# Reshaping a minibinder against a Sphingomonadales MPN domain

The target is an MPN domain-containing protein from Sphingomonadales, possibly just one domain of it. The binder has 69 residues.

Target sequence: MNAAALRSASDEQPDTGLLARLYSAHGLGAQSRPRAERLMQRLGSIGAALSSPESRLRHLGASHAEIEVLQLVGSAVSLALKRPLEERPLLSNLSSVIDYLHAEMAHRQTEAFRVLFLNGRLRLLHDEIMGIGSIASVEVHPRAILARALEVNARHILLVHNHPSGDPAPTREDIQITARIQDAARPLDIGVLDHIVVARSGHASLRSQGLM

Starting binder: MEVEVNFKGYTVLSAELEKQLTSDALIIKFRVRDEKGNEENKFGFVIKEDPEEFAKKLKEQLPGKKIEL

Modelled complex:
């Protein structure tokens, strides 16, 4: 038995092994492991790969077949994480919501402002991106968010956005837009549960930090 | 009203009403301690149907803890 081969197998990241198996199951054959290793060297985790946009994957040299596998698996993961949010109310904490949001947004290369619309029992009704670009952009409008909440009969909303920098620390602009949305929501009896900032290194809650 | 207090990796030390979020929902502030002994606040959201029954259920899940609702 080759000692070098044993060290290599024991040093393998679980993400690389899983991705290679997914590629193999999709028919990439002998290229399955070399391609999985190359992509993991560039992205660092299967989570990053599954949530990366097609244009980034293509830029990193991923083939059509690789992109197809990653997008399909990513969609399956998203559905599996989202379903419980629709079926059960959020009760004491947001941990399952955080898992979903991390899968959806932690590895995005551009900022997106996302709103989760919840009914009076705190069950997920709708999940929509309502702004693209920096929070300082004029495209994040409290009026549009609350109009949508009324249209879908949401009683509560969860504000979410990502920091492509990898640092989830809230900015002054994040705090300011949150306050504006809360002020607009209060007379409508619509509750803003929290504002979650998602990044590769983790997440931050404005409520937990006393910023809302 | 369902009350389930489970912050994975934390021990709950106390719970108190932070504020009323909507006519139907409350924000509860929990004081928690991690495995290293560090303390912090965490927040829960609960549907307000009967504050006394909610407090009773919370005391059942957190025996001997300070509950202020």

The site on the target is mostly loops: L90 to N93, G120 to L122, and D189 to L193. A strand contributes R155 and H156, and a helix adds R207 and S208, giving a surface that mixes leucines with charged and polar groups.

All structures and outcomes here are computed rather than measured, with each effect inferred by comparing predicted interfaces. Each design is built on and judged against the reference, the best design so far.

## Design 1: T11E

T11E is predicted to be damaging. Binder T11 lies in the first strand and has no lasting contact with the target, yet with glutamate there the binder cannot be placed reliably. The contacts do not explain why.

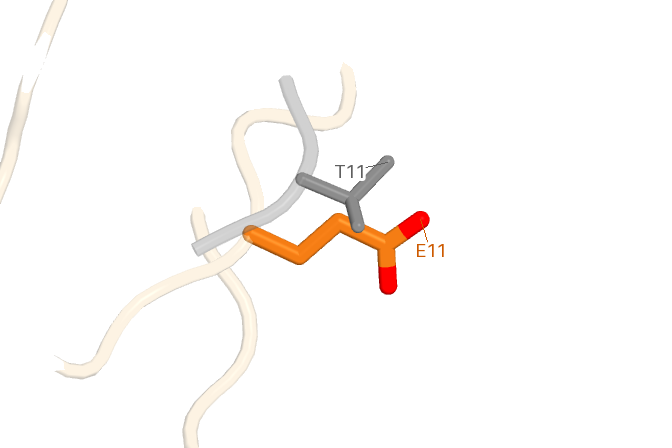
The T11E swap, with no target residue near enough to draw; close-ups show old side chains in gray, new ones in orange and target residues in blue. In every panel, a dashed line is a polar contact in that particular model; the text goes by what most predictions agree on, which may be fewer bonds.

## Design 2: D24G+N41D+E49Q

D24G+N41D+E49Q comes out far behind in the prediction. In the reference, binder loop residue D24 forms a salt bridge with target R155, helix residue E49 forms another with target R121, and third-strand N41 grazes target S208. The variant's position is uncertain. Removing both carboxylates is a plausible cause, though the swaps cannot be separated.

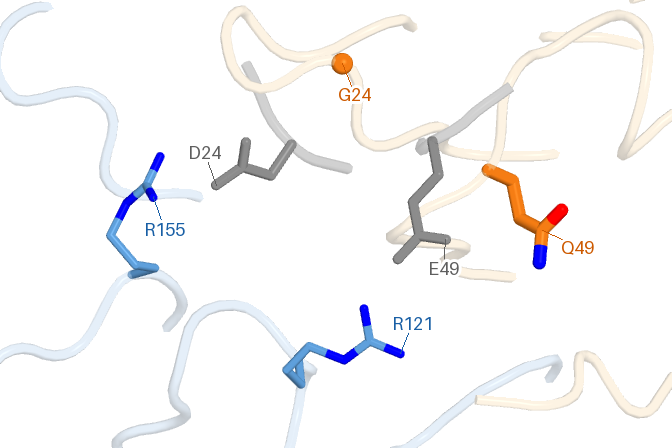
D24G and E49Q laid onto the reference pose, with target R121 and R155.

## Design 3: E4Q+F7M+G44V

With E4Q+F7M+G44V, the modelled interaction gets much weaker, and no convincing arrangement emerges. All three positions face one target loop: binder E4 makes a backbone hydrogen bond to S92, binder F7 rests against S92 and N93, and binder G44, in the third strand, skims L91 to N93. Valine may crowd that loop, but losing the aromatic ring could matter too.

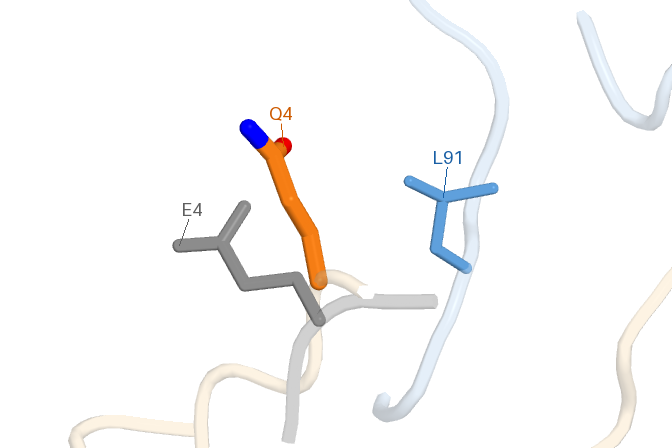
E4Q laid onto the reference pose, beside target L91.

## Design 4: N6D

N6D is predicted to be tolerated, with no real gain. Binder loop residue N6 makes a backbone hydrogen bond to target N93, whereas the similarly sized aspartate only brushes it. That bond seems to contribute little, and the starting binder remains the reference.

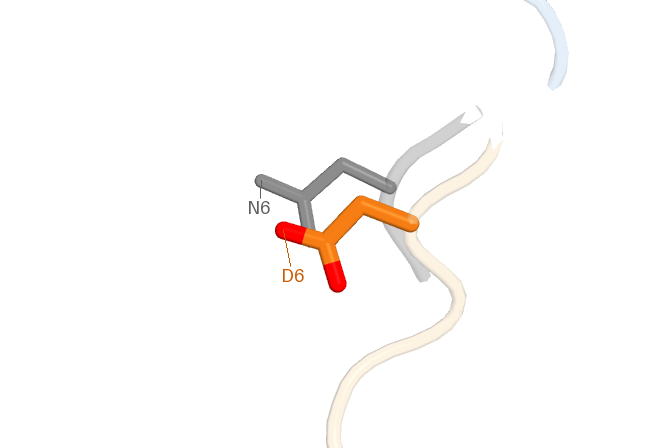
N6D, with no target residue close enough to show.

## Design 5: K19L+N41E+V46Y

K19L+N41E+V46Y is predicted to be severely damaging. Binder K19, in the first strand, sits near the like charge of target R207. In the binder's third strand, N41 lightly touches target S208, and V46 just reaches target L91 and L122. Leucine should relieve the repulsion, yet the binder has no reliable placement, and no single swap can be blamed.

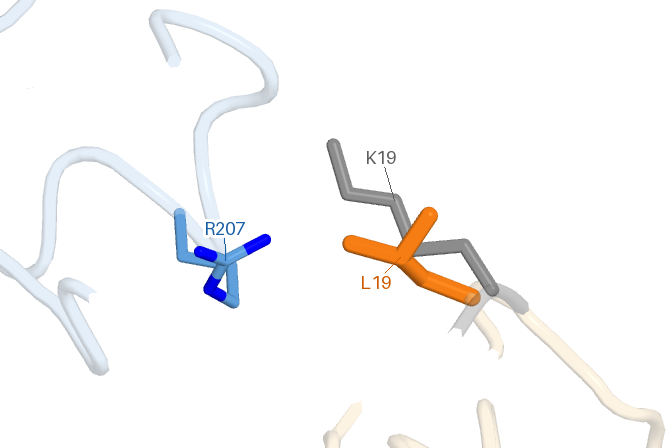
K19L laid onto the reference pose, next to target R207.

## Design 6: E4P+G44S+E49Q

Predicted affinity decreases with E4P+G44S+E49Q, and the docking becomes uncertain. Proline constrains the binder backbone where it bonded to target S92, serine adds bulk beside target L91 to N93, and glutamine removes the charge that paired with target R121. Any of these could contribute.

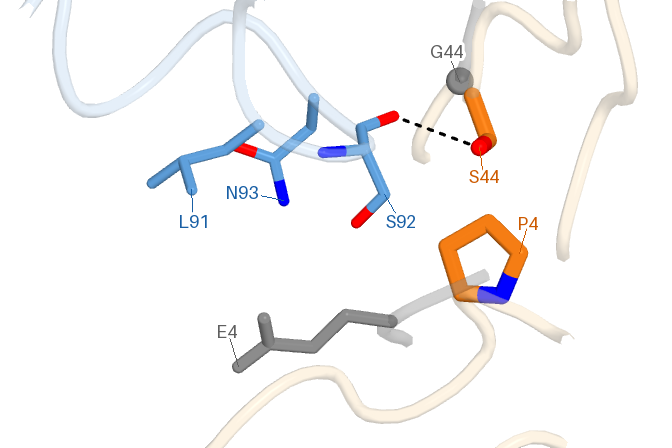
E4P and G44S with target L91, S92 and N93.

## Design 7: K19G

K19G comes out behind in the prediction. It removes the binder's positive charge near target R207 but leaves the complex poorly defined. Glycine is a poor strand former and lacks lysine's aliphatic stem, which may outweigh any electrostatic relief.

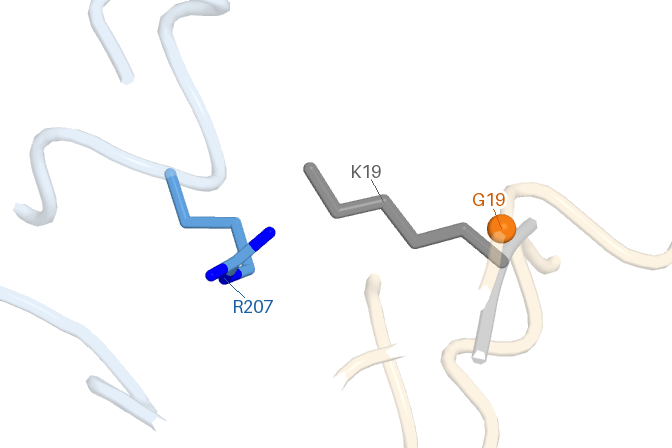
K19G beside target R207.

## Design 8: F45W

F45W makes the modelled interaction weaker. Binder F45, in the third strand, nestles against target L94, L193 and R207, while the tryptophan variant has no well-determined position. The larger indole probably fits poorly in a space that suits a phenyl ring.

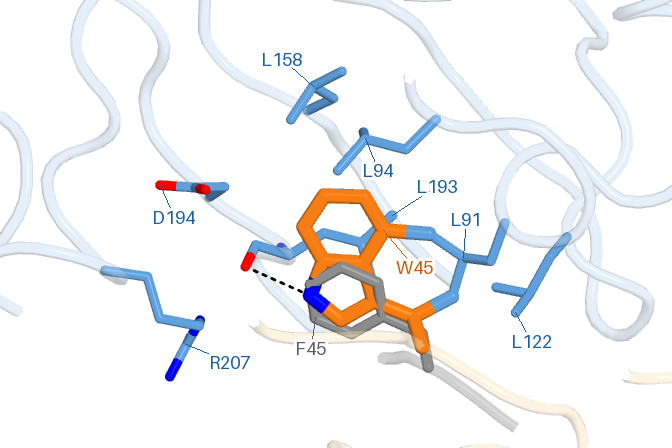
F45W among target L91, L94, L122, L158, L193, D194 and R207.

## Design 9: D24E

D24E is predicted to be damaging. Glutamate keeps the charge that binder D24 offers target R155, but the binder is no longer placed with confidence. This salt bridge, or the loop presenting it, may depend on aspartate's shorter reach.

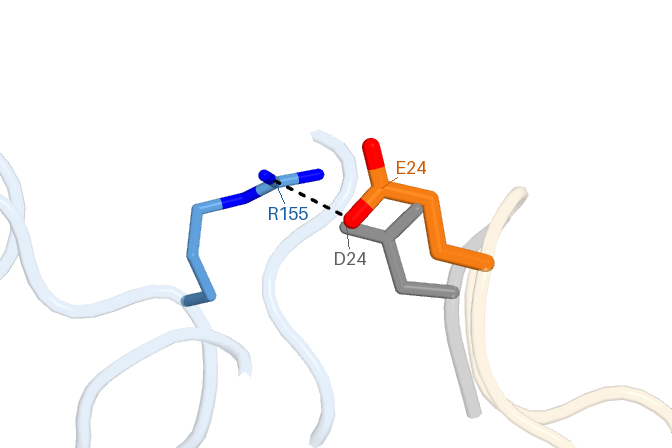
D24E with target R155.

## Design 10: N6D+T11E+A25V

N6D+T11E+A25V comes out ahead in the prediction, and all three swaps enter the reference. Binder A25, in the second strand, leans on target H156; valine keeps that contact and also reaches target L122. Binder D6 retains the backbone hydrogen bond to target N93 here, and binder E11 stays out of contact.

Alone, N6D is neutral and T11E unfavorable, so valine's extra hydrophobic packing is an appealing explanation. A25V is not isolated, however, so the gain belongs to the combination.

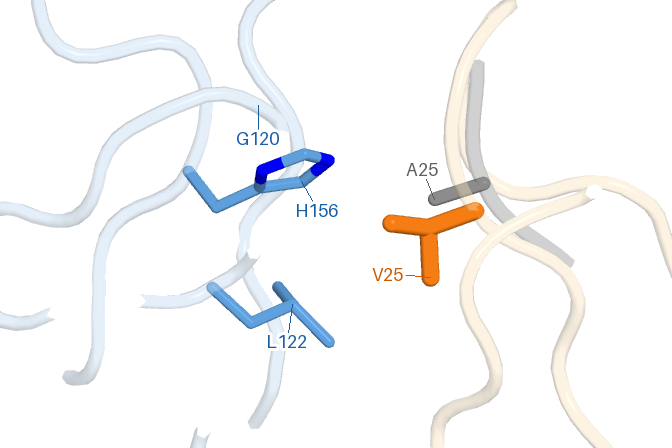
A25V with target G120, L122 and H156.

## Design 11: L21M

Predicted affinity decreases with L21M. Binder L21, in the first strand, lies against target G191 and L193, and methionine keeps both while adding target V192. The longer reach does not pay, perhaps because branched leucine fits more snugly and has less flexibility to lose.

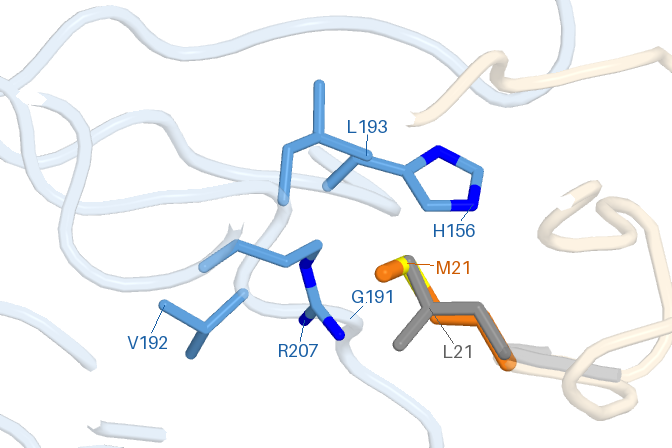
L21M with target H156, G191, V192, L193 and R207.

## Design 12: I47P

I47P is predicted to be advantageous and joins the reference. Binder I47, in the third strand shortly before the helix, touches target P89 and R121. Proline instead meets target L91, R121 and L122, and binder E49 gains packing against target R121. The compact ring may suit this leucine patch while helping to position the helix.

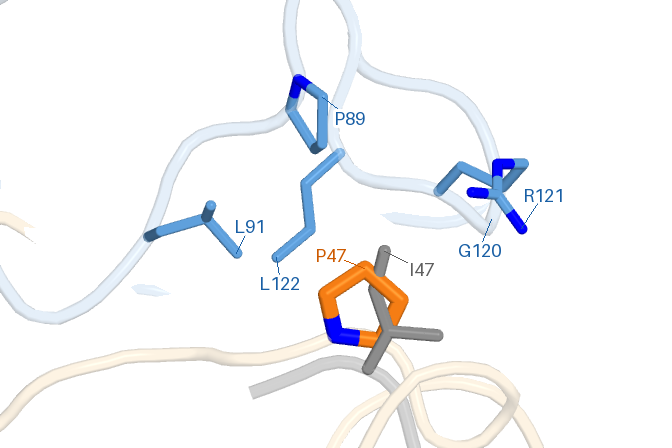
I47P with target P89, L91, G120, R121 and L122.

## Design 13: R33K

R33K makes the modelled interaction much weaker. Neither side chain at this second-strand position steadily touches the target, yet binder F30 loses its packing against target S92, as does binder E49 against target R121. The effect appears indirect: arginine may support the binder's shape in a way lysine cannot.

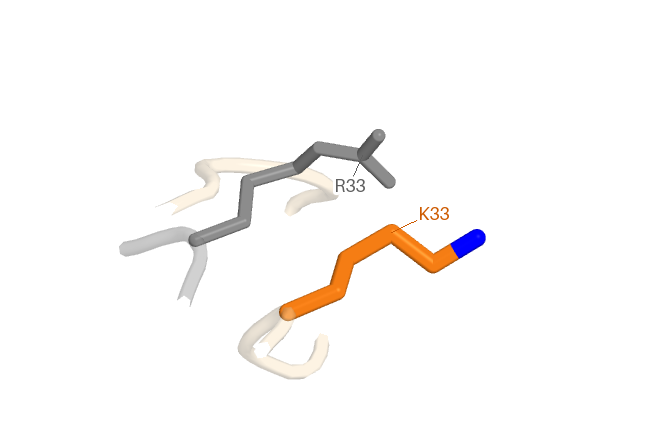
R33K, with no target residue within drawing range.

## Design 14: E52P

E52P comes out level in the prediction and is not carried forward. Neither glutamate nor proline engages the target from this helix position. Proline is often accepted near the start of a helix, which may explain the tolerance.

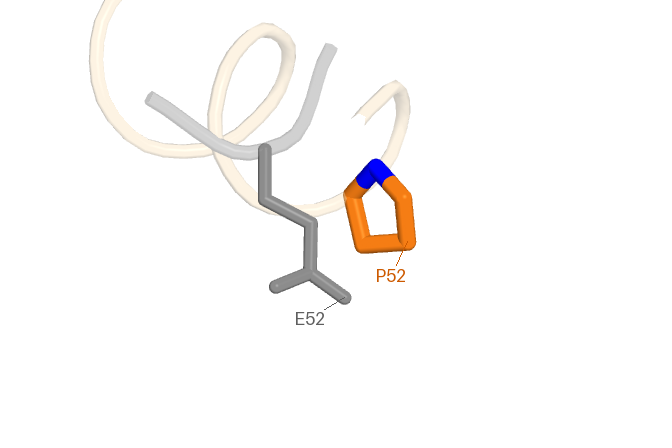
E52P, with no target residue nearby to draw.

## Design 15: V25S

Predicted affinity decreases sharply with V25S. Binder V25 sits against target L122 and H156, and with serine the binder has no dependable placement. A small polar group presumably cannot replace valine's methyl groups, which supports a hydrophobic role for this position.

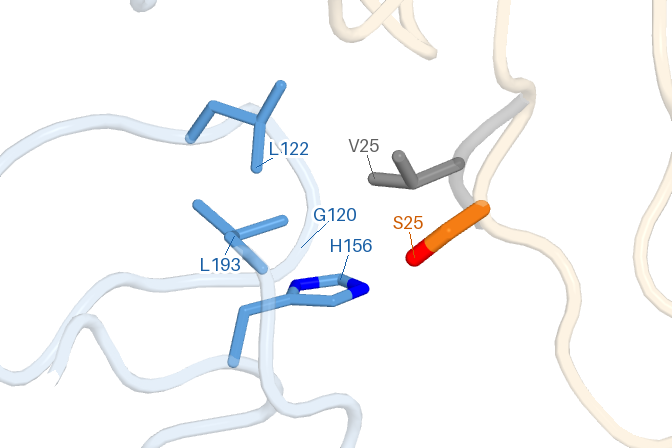
V25S laid onto the reference pose, with target G120, L122, H156 and L193.

## Design 16: P51L

With P51L the modelled interaction gets stronger, giving a new reference. Neither residue at this helix position holds a target contact, and packing is actually lost between binder D24 and target G120, and between binder F45 and target L94. The contacts do not account for the gain, though leucine may favor the helix.

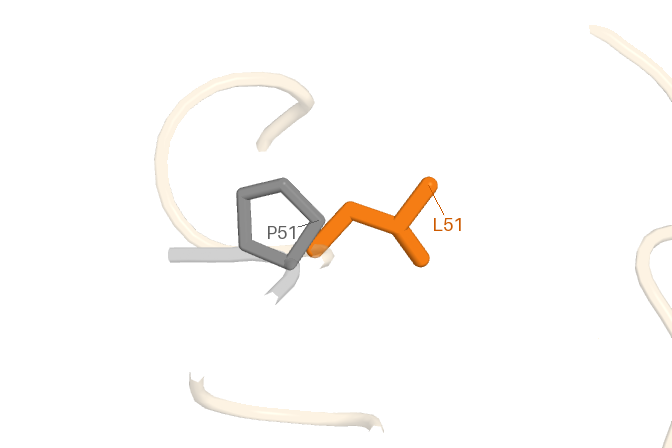
P51L, with no target residue close enough to appear.

## Design 17: E68S

E68S is predicted to be tolerated, without enough change to replace the reference. This fourth-strand position has no persistent target contact before or after. Binder D24 regains its packing against target G120, apparently to little effect.

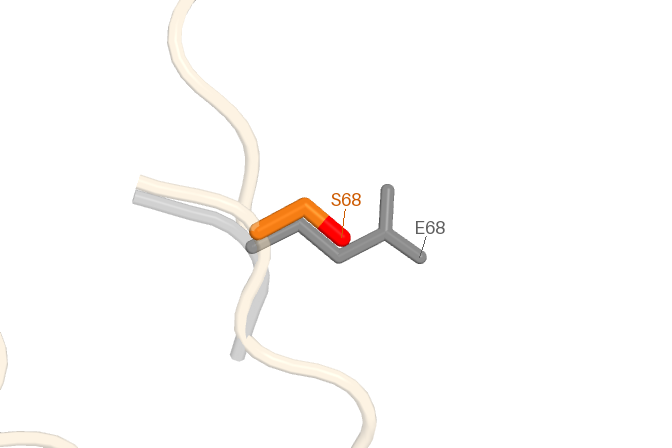
E68S, with no target residue near enough to include.

## The overall best design

Design 16 is the best, far ahead of the start in the prediction and with a confidently modelled interface. It carries N6D+T11E+A25V+I47P+P51L.

Final binder: MEVEVDFKGYEVLSAELEKQLTSDVLIIKFRVRDEKGNEENKFGFVPKEDLEEFAKKLKEQLPGKKIEL

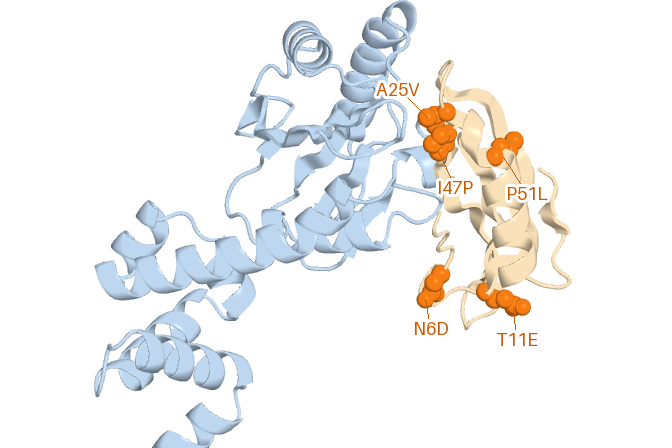
The final complex, with the target pale blue, the binder pale orange and side chains that differ from the start as orange spheres.

## What this target wants from a binder

The predictions favor closely fitted hydrophobic side chains: binder V25 against target L122 and H156, binder P47 against target L91, R121 and L122, and binder L21 against target G191 and L193. The binder's F43 and F45 lay aromatic rings against target R207, with F45 also covering target L193.

Around these, they favor polar and acidic partners. Binder T22 hydrogen-bonds to target H156, and binder S23 to target R155 and D189, although neither is varied here. A short aspartate at binder position 24 pairs with target R155, while binder E49 and D50 form salt bridges with target R121.

On the binder, the predictions argue against serine at 25, tryptophan at 45, methionine at 21, glutamate at 24 and glycine at 19. They also prefer arginine to lysine at 33 and leucine to proline at 51, so even positions without a steady target contact need care.